Reshaping a minibinder against a Fervidibacillus group-specific protein

The starting design is an 80-residue minibinder that lays its first and third helices against a group-specific protein from Fervidibacillus, possibly one domain of it. All structures and changes in binding described here are computed rather than measured.

Target: MFDPTAYENLKVVIEGLMYEYDLNGEITILERNDLVNLADMSRSFEIQFIHHKDLRRLLYGKVELVASFKQLAAEWILTNEQPGARLLFRFCVHEERNEILKKRMLKYIKETYMPQFHYHWKEVKDSEGNSQFEIIVEKFNPVTEDSIDDLPSIIDMSIESLQVIFEMLNSSS

Starting design: HDINEGANSEEALTIIQKAFKAGFNKFKDYDLSKFKNEDEIIEEQKKAMKEFLESRGYSIDEKLLEEMAEVLLEFLKKEQ

Co-folded model of the target and the binder:
């Protein structure tokens, strides 16, 4: 069962890069998921991580590689196309945060990631008063094997973003 | 094995890939204009992929099979 596809190769590179940051002590990897949605045959790979100093776990990072069935099927069949896979980062801030701080985070995300990425955010508050503010950043063009040499700098950008946002949380006044 | 219920994720991906390739190879040289409409093409594509899966002991949800056939038709149009 070893038949590496473009998706598999991208996954291995992303995982290896994330592992390097964990091994050098910059982040702590909390969770790794490699999933197939059997209802639509889509596929996702994700790694959740935190800043190594985030003992209270107030900021969660996630990197996601996502392929629809159509994207997977195109790489099986269409020899002149590289459909790629979607690459997303999530930065989820736990506990309630004031609007000034949220705006600082969004300004940083916009200035760092546009125009090659787009972003949106969501807020969730549960019945117990727990609050989460999540910024979702997605690369505009799917990643392909032709762009695999860009992945180190892109992953490094997400790690730097975790650091920057973590520092904002620690300096909030 | 029911792909939606009984196969592990790696087995499911592999057999779905093979079924899709079989469908593509069967129809890649067809003159699609000979079919009455796209629904007729979709039904023939579904039949071919379903037969491939059933001959190997797998069953598939009809909604997923239809979605696969729609993607297959799109790709065949690109190759024409």
């Amino acid at each position: 069962m070893f038949d590496p596809t473009a998706y598999e190769n991208l996954k291995v590179v992303i995982e290896g890069l994330m592992y390097e940051y964990d091994l050098n002590g910059e982040i702590t990897i909390l969770e790794r998921n490699d999933l197939v949605n059997l209802a639509d045959m889509s596929r996702s790979f994700e790694i959740q991580f935190i800043h190594h100093k985030d003992l209270r776990r107030l900021l969660y990072g996630k990197v996601e590689l996502v392929a629809s069935f159509k994207q997977l099927a195109a790489e099986w069949i269409l020899t002149n196309e590289q459909p790629g896979a979607r690459l997303l980062f999530r930065f989820c801030v736990h506990e309630e945060r004031n609007e000034i701080l949220k705006k600082r985070m969004l300004k940083y995300i916009k200035e760092t990631y546009m125009p090659q990425f787009h972003y949106h955010w969501k807020e969730v508050k549960d019945s117990e008063g727990n609050s989460q503010f999540e910024i979702i950043v997605e690369k505009f063009n799917p990643v392909t094997e032709d762009s695999i040499d860009d992945l180190p700098s892109i992953i490094d950008m997400s790690i730097e973003s975790l650091q920057v946002i973590f520092e904002m949380l620690n300096s909030s006044s | 094995h029911d792909i939606n219920e009984g196969a592990n994720s790696e087995e499911a991906l592999t057999i779905i890939q093979k079924a899709f390739k079989a469908g593509f190879n069967k129809f890649k040289d067809y003159d699609l204009s000979k079919f009455k409409n796209e629904d007729e093409i979709i039904e023939e594509q579904k039949k071919a992929m379903k037969e491939f899966l059933e001959s190997r002991g797998y069953s598939i949800d009809e909604k997923l099979l239809e979605e696969m056939a729609e993607v297959l038709l799109e790709f065949l149009k690109k190759e024409q």

Binder helix 1 runs from the target's strand residues Val36, Met41 and Arg43 to a helical surface bearing Phe69, Ala73, Trp76 and Ile77. Binder helix 3 also covers that surface and forms salt bridges with target Lys70 and Glu81. Each variant is built on the working design, the best so far, and compared with it. Swaps always name binder residues.

1. Leu13Phe/Gln17Ala/Phe75Trp alters both helices. Leu13 touches target Val36, Met41 and Arg43, Gln17 meets Trp76, and Phe75 lies along Lys70, Ala73, Ala74, Ile77 and Leu78. On assessment, the variant is predicted to fall far short of the starting design. It cannot be placed reliably on the target, so crowding by the larger rings is only a guess.

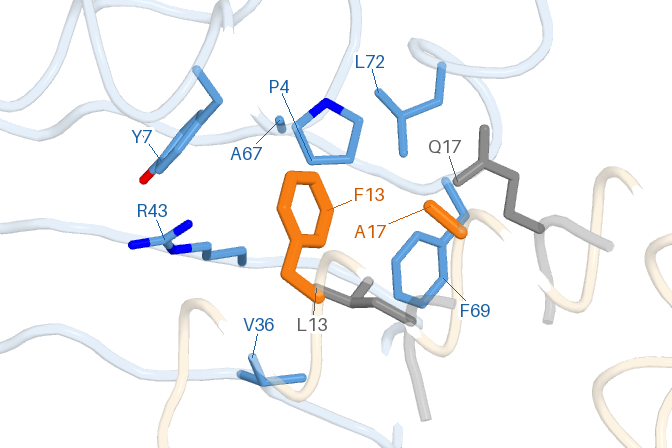
Leu13Phe and Gln17Ala near target Val36, Arg43, Phe69 and Leu72, with old side chains gray, new ones orange and target residues blue. Here and below, any dashes link polar atoms that lie close in one sampled model; some don't hold up in repeat predictions, and the text doesn't count them.

2. Glu67Arg/Met68Tyr changes neighbors in helix 3, where Glu67 grazes target Asp40 and Met68 rests against Phe69. This variant's modelled binding greatly underperforms the starting design's. No dependable arrangement emerges, leaving no contacts to explain the loss.

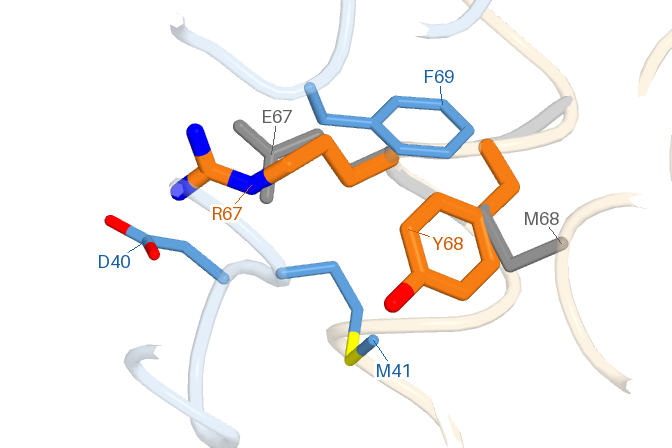
Met68Tyr and Glu67Arg, laid onto the earlier pose, beside target Asp40, Met41 and Phe69.

3. Lys21Leu/Met68Leu/Glu79Phe replaces residues that touch, respectively, target Trp76 and Ile77, Phe69, and Leu78. The swaps may render the binder less potent, according to the prediction. Leu21 keeps only Trp76, Leu68 keeps Phe69, and Phe79 meets Ile77. The binder shifts, losing Asn4's hydrogen bond to the target's Leu38 backbone and Phe75's contact with Leu78, which may outweigh the added hydrophobicity.

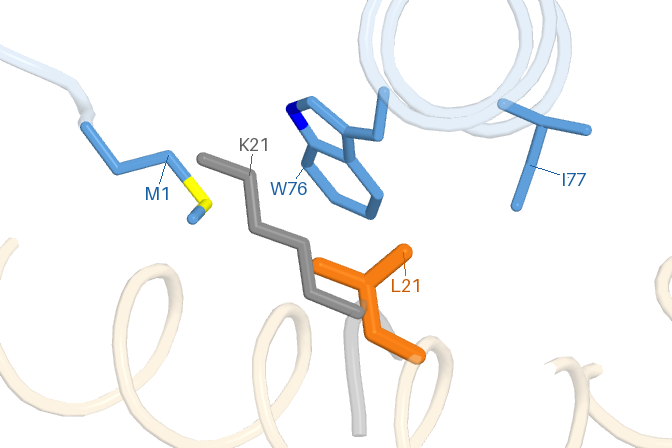
Lys21Leu beside target Met1, Trp76 and Ile77.

4. Gln17Leu/Glu67Tyr/Val71Thr changes the glutamine beside target Trp76, the glutamate skimming Asp40, and a valine against Phe69 and Lys70. The combination seems to enhance predicted affinity and becomes the working design. In a shifted pose, Leu17 nestles among target Phe69, Leu72, Ala73 and Trp76, Tyr67 spans Met41, Phe69 and Lys70, and Thr71 keeps valine's partners. Binder Glu10 gains a salt bridge to Arg43, while Asn4's hydrogen bond goes. Better burial of nonpolar surface is a plausible cause, though no swap is tested alone.

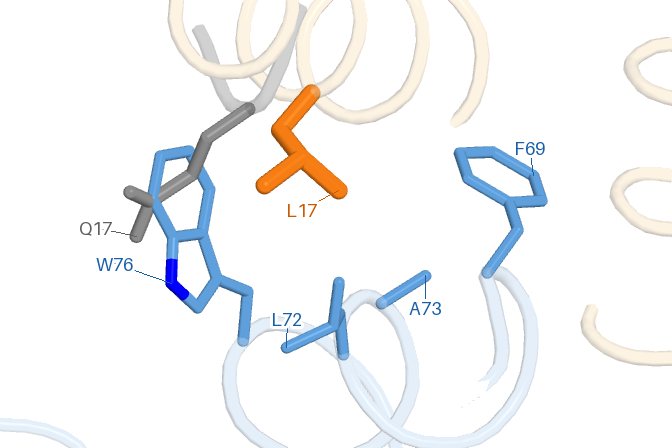
Gln17Leu among target Phe69, Leu72, Ala73 and Trp76.

5. Asn4Gln/Leu17Glu changes a loop residue that brushes target Leu35, along with the leucine just introduced. With these swaps, the binder may well bind less avidly, the model suggests. The pose shifts and Gln4 hydrogen-bonds to the target's Leu38 backbone, but Glu17 retains only Trp76. A carboxylate probably suits this hydrophobic patch poorly because burying it means shedding water.

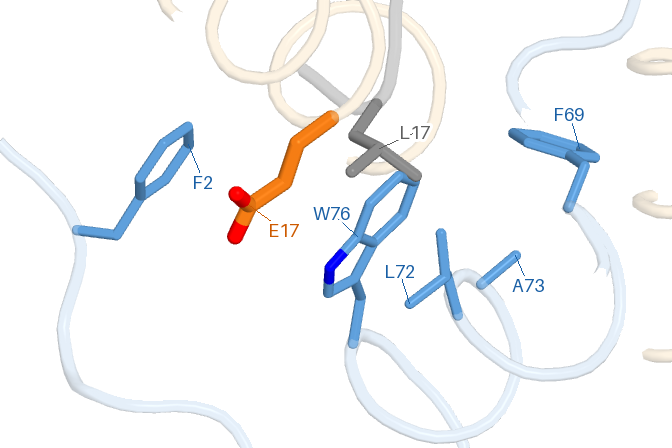
Leu17Glu near target Phe69, Leu72, Ala73 and Trp76.

6. Ser9Pro/Thr14Asp/Lys18Arg alters helix 1, where Ser9 touches target Val36 and Leu38, Thr14 touches Phe2, and Lys18 touches Trp76. The variant is predicted to perform much like the working design and is not retained. Pro9 and Arg18 keep the old partners, while Asp14 hydrogen-bonds to the target's Met1 backbone. These positions appear to allow some latitude.

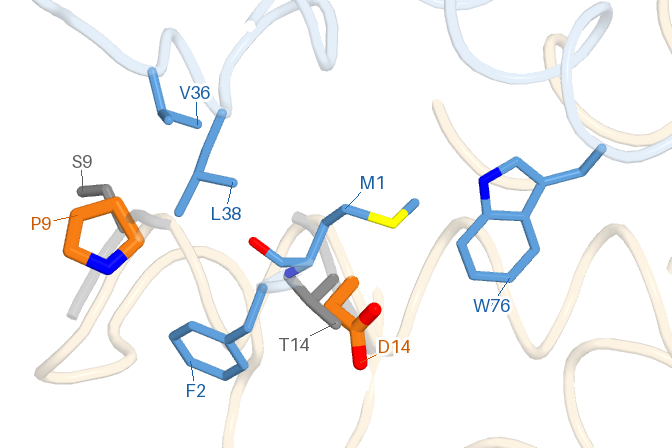
Ser9Pro and Thr14Asp near target Met1, Phe2, Val36 and Leu38.

7. Glu5Phe/Leu13Glu/Ile16Leu changes a loop residue with no regular partner, the leucine on target Val36, Met41 and Arg43, and an isoleucine on Met41. Computed binding falls far below that of the working design. The binder moves, and Phe5 takes over Leu13's old partners. Glu13 meets target Pro4 and pairs with Arg43, Glu10 loses its own bridge, and Leu16 keeps Met41. A ring on a loop may be a poor substitute for a leucine anchored in a helix.

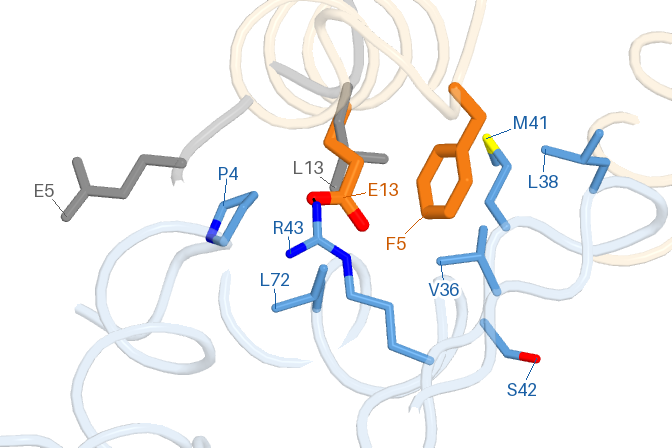
Leu13Glu and Glu5Phe near target Val36, Leu38, Met41 and Arg43, with the old binder laid onto the new pose.

8. Thr14Asp/Phe75Leu/Lys78Glu replaces the threonine on target Phe2, the ring across Ala73, Ala74, Ile77 and Leu78, and a lysine that touches Leu78 and pairs with Glu81. The swaps are expected to make the binder less potent. Asp14 makes only glancing contact, Leu75 reaches just Lys70 and Ile77, and Glu78 pairs with Lys70. Since Thr14Asp was tolerated in variant 6, reduced coverage at 75 or the reversed charge at 78 seems the likelier cause.

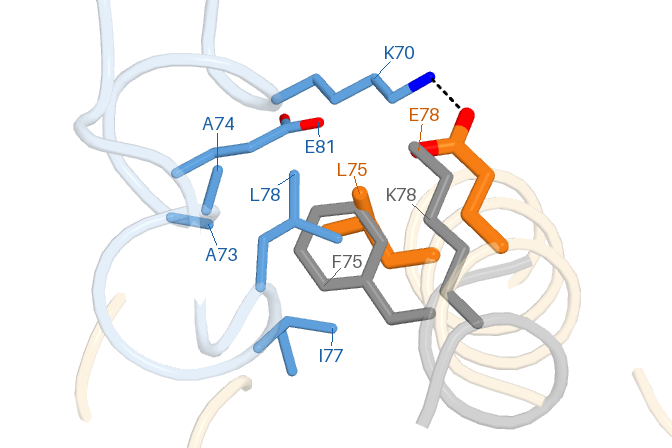
Phe75Leu and Lys78Glu near target Lys70, Ile77, Leu78 and Glu81.

9. Glu5Gln/Leu13His/Glu74Ala changes the free loop residue, the leucine over the target's strands, and the glutamate paired with target Lys70. The combination seems to diminish predicted affinity sharply. Gln5 stays free and Ala74 loses the salt bridge. His13 keeps leucine's partners and adds Leu72, but binder Tyr67 and Met68 both leave Met41. The polar ring and the missing charge pair could each contribute.

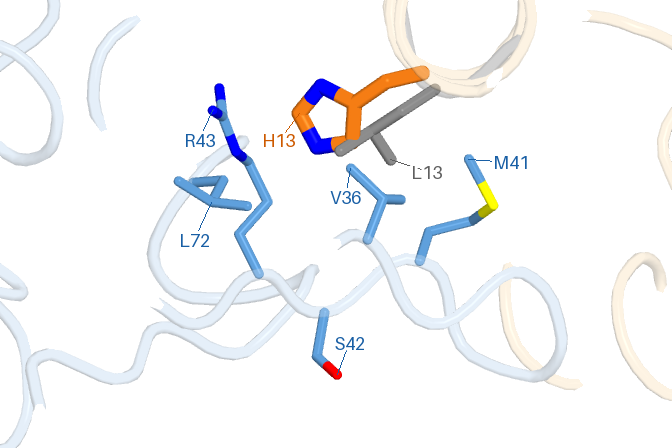
Leu13His among target Val36, Met41, Arg43 and Leu72.

10. Asp2Asn/Thr14Glu/Tyr67Ile changes an unengaged loop residue, the threonine on target Phe2, and the tyrosine spanning Met41, Phe69 and Lys70. The binder may well bind about as before, by this prediction, so the working design stands. Asn2 remains free, Glu14 skims Trp76, and Ile67 keeps only Met41, while binder Ile16 gains Phe69. Position 67 apparently does not require an aromatic ring.

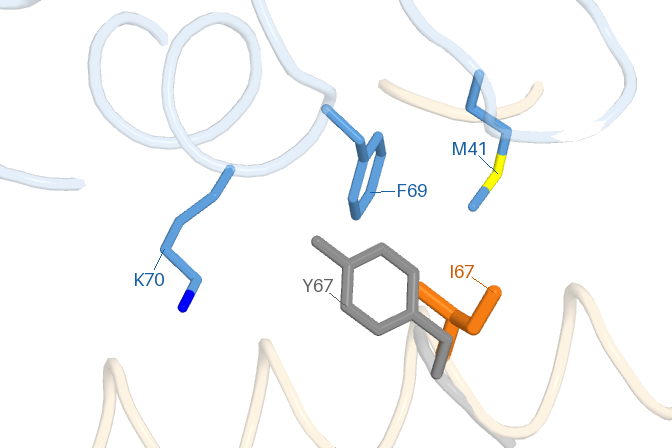
Tyr67Ile beside target Met41, Phe69 and Lys70.

11. Leu13Ile/Ile16Leu/Lys18Leu alters the residues against the target's strands and the lysine on its Trp76. The variant is predicted to underperform the working design by a wide margin. All the new side chains keep their predecessors' partners, although contacts with target Leu38, Trp76 and Lys70 lapse elsewhere. The contacts hardly explain so large a loss, but side-chain branching may matter near Met41.

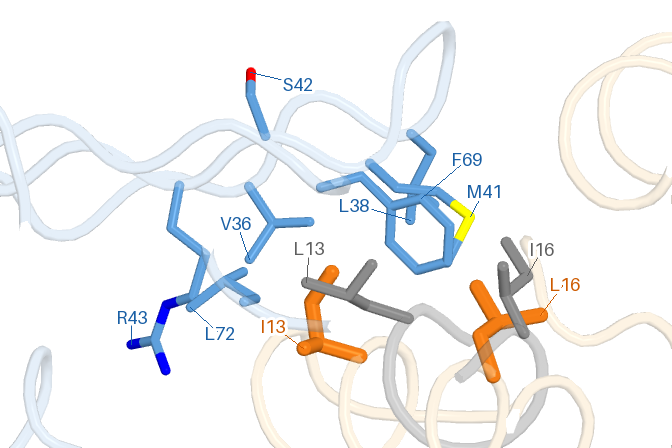
Leu13Ile and Ile16Leu near target Val36, Leu38, Met41 and Arg43.

12. Leu64Ile/Phe75Trp replaces a leucine against target Ala39 and Met41 and the ring along the target's helix. Modelled binding trails the working design's by far. Ile64 loses Ala39, Trp75 trades Leu78 for Lys70, and binder Met68 leaves Phe69. The bulkier indole may unseat helix 3, consistent with variant 1, though the isoleucine could share responsibility.

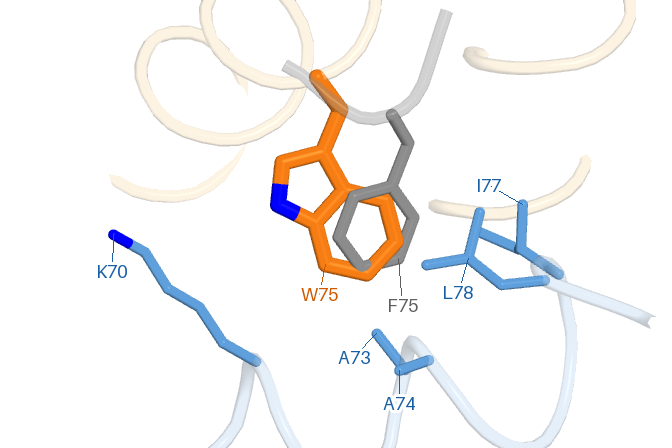
Phe75Trp against target Lys70, Ala73, Ala74, Ile77 and Leu78.

13. Ile16Glu/Phe24Leu changes the residues resting on target Met41 and Ile77, respectively. The pair may render the binder much less potent, as modelled. Leu24 reaches both Trp76 and Ile77, but Glu16 only brushes Leu38 and Met41, and binder Tyr67 leaves Met41. Putting a charge beside this nonpolar methionine is probably costly.

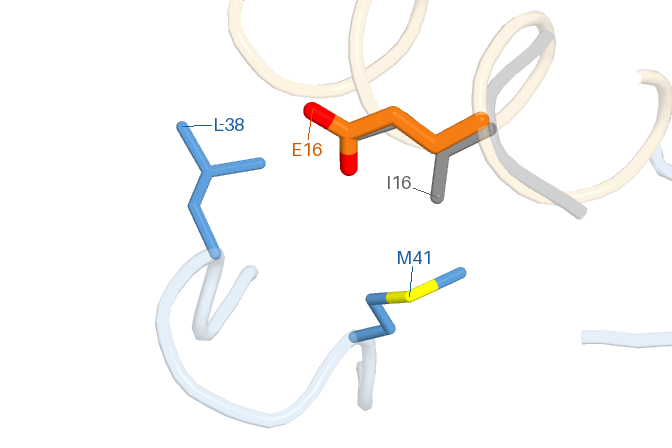
Ile16Glu near target Leu38 and Met41, with the old binder laid onto the new pose.

14. Glu74Tyr/Lys78Pro replaces the salt-bridge partners of target Lys70 and Glu81. The swaps seem to reduce predicted affinity. Tyr74 lies against Lys70 without pairing charges, and Pro78 has no lasting contact. Losing both bridges is a likely cost, and proline may also disturb the end of helix 3.

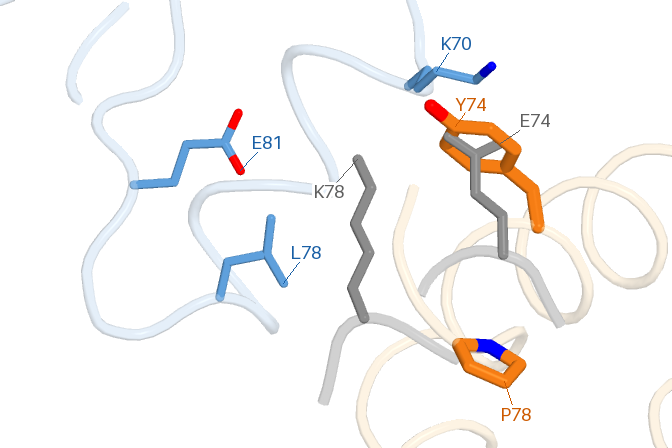
Glu74Tyr and Lys78Pro near target Lys70, Leu78 and Glu81.

15. Leu13Trp/Leu17Met replaces the leucines on the target's strand patch and beside its Phe69 and Trp76. The binder is expected to bind far less avidly. Met17 keeps leucine's partners, while Trp13 leaves Val36 and spreads to Pro4, Ser42 and Leu72. Binder Tyr67 and Met68 lose Met41. Together with the earlier swaps at 13, this suggests a site particular about shape as well as polarity.

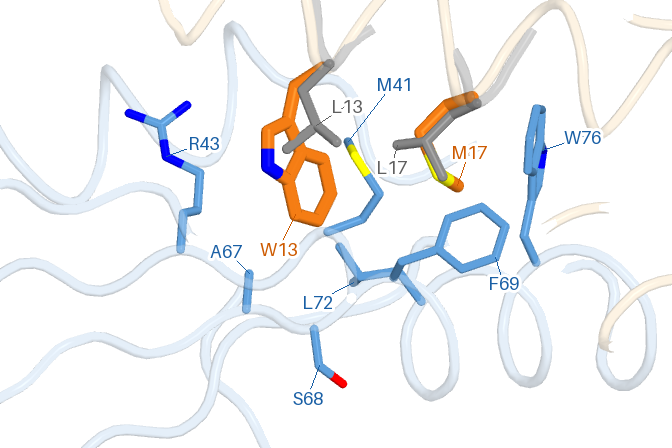
Leu13Trp and Leu17Met near target Met41, Arg43, Phe69, Leu72 and Trp76, with the old binder laid onto the new pose.

16. Glu10Leu/Ile15Leu changes a glutamate that pairs with target Arg43 but sits near Glu8, plus an isoleucine without a steady partner. The variant is predicted to outperform the working design and replaces it. Leu10 settles against target Phe2, Val36 and Arg43, while Leu15 stays unengaged. Nonpolar packing and relief of charge repulsion probably outweigh the lost bridge, although Leu15 could help indirectly.

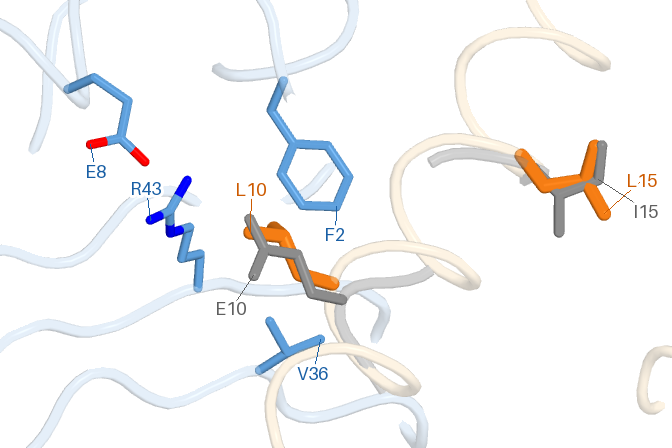
Glu10Leu and Ile15Leu, with target Phe2, Glu8, Val36 and Arg43.

17. Glu66Asp/Phe75Leu shortens a glutamate that has no regular partner and replaces the ring over target Ala73, Ala74, Ile77 and Leu78. Computed binding greatly underperforms the new working design's. Asp66 stays unengaged, Leu75 touches Lys70, Ile77 and Leu78 but neither alanine, and binder Leu10 loses Val36. Leucine may be too small for this shallow surface, and aspartate may also weaken the helix.

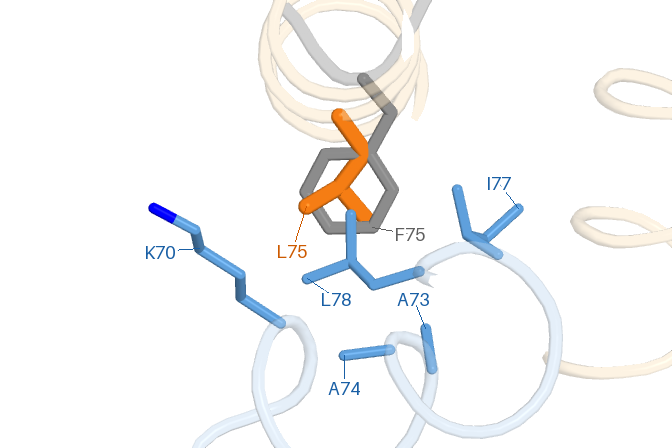
Phe75Leu near target Lys70, Ala73, Ala74, Ile77 and Leu78.

18. Ile16Val/Lys18Arg/Phe75Leu changes the residues on target Met41 and Trp76, along with the same ring. The prediction is that these swaps may leave the binder less potent. Val16 keeps Met41 and adds Phe69, Arg18 only grazes Met1 and Trp76, and Leu75 touches Lys70, Ala74 and Ile77. Every Leu75 variant loses target Ala73, which suggests that the flat ring fits better.

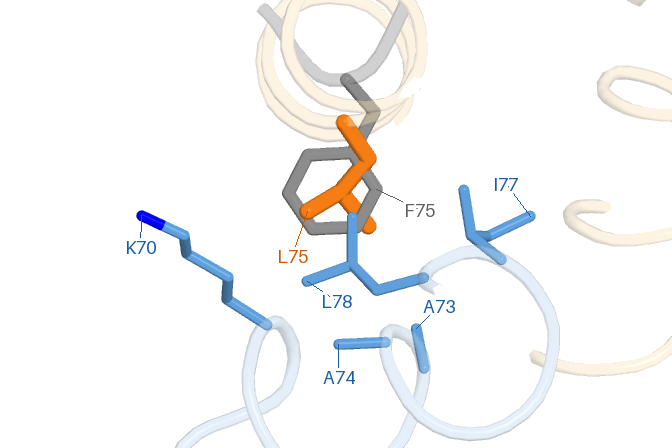
Phe75Leu beside target Lys70, Ala73, Ala74, Ile77 and Leu78.

The best design overall is variant 16, which carries Glu10Leu/Ile15Leu/Gln17Leu/Glu67Tyr/Val71Thr. It is predicted to bind better than the start, with a confidently modelled interface.

Final design: HDINEGANSLEALTLILKAFKAGFNKFKDYDLSKFKNEDEIIEEQKKAMKEFLESRGYSIDEKLLEYMAETLLEFLKKEQ

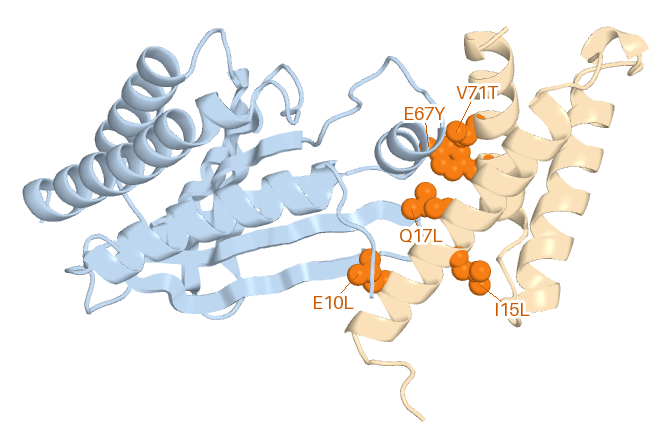
The final complex, with the target pale blue, the binder pale orange and side chains that differ from the start shown as orange spheres.

For this target, the predictions favor nonpolar coverage of two adjoining patches, though grouped swaps leave each position's share uncertain. Over target Val36, Met41 and Arg43, they favor binder Leu10, Leu13 and Ile16, with Leu64 and Met68 also covering Met41. Every variant that replaces Leu13 fares far worse, even with isoleucine. Along the target's helix, they favor Leu17 among Phe69, Leu72, Ala73 and Trp76, supported by the unchanged Phe20, and phenylalanine at 75 across Ala73, Ala74, Ile77 and Leu78.

At the rim, the predictions favor keeping binder Glu74 and Lys78 opposite target Lys70 and Glu81. Position 67 accepts tyrosine or isoleucine, and 9 and 14 appear tolerant. They argue against charges at binder positions 13, 16 and 17, rings at 13, leucine or tryptophan at 75, and an acidic side chain close to target Glu8.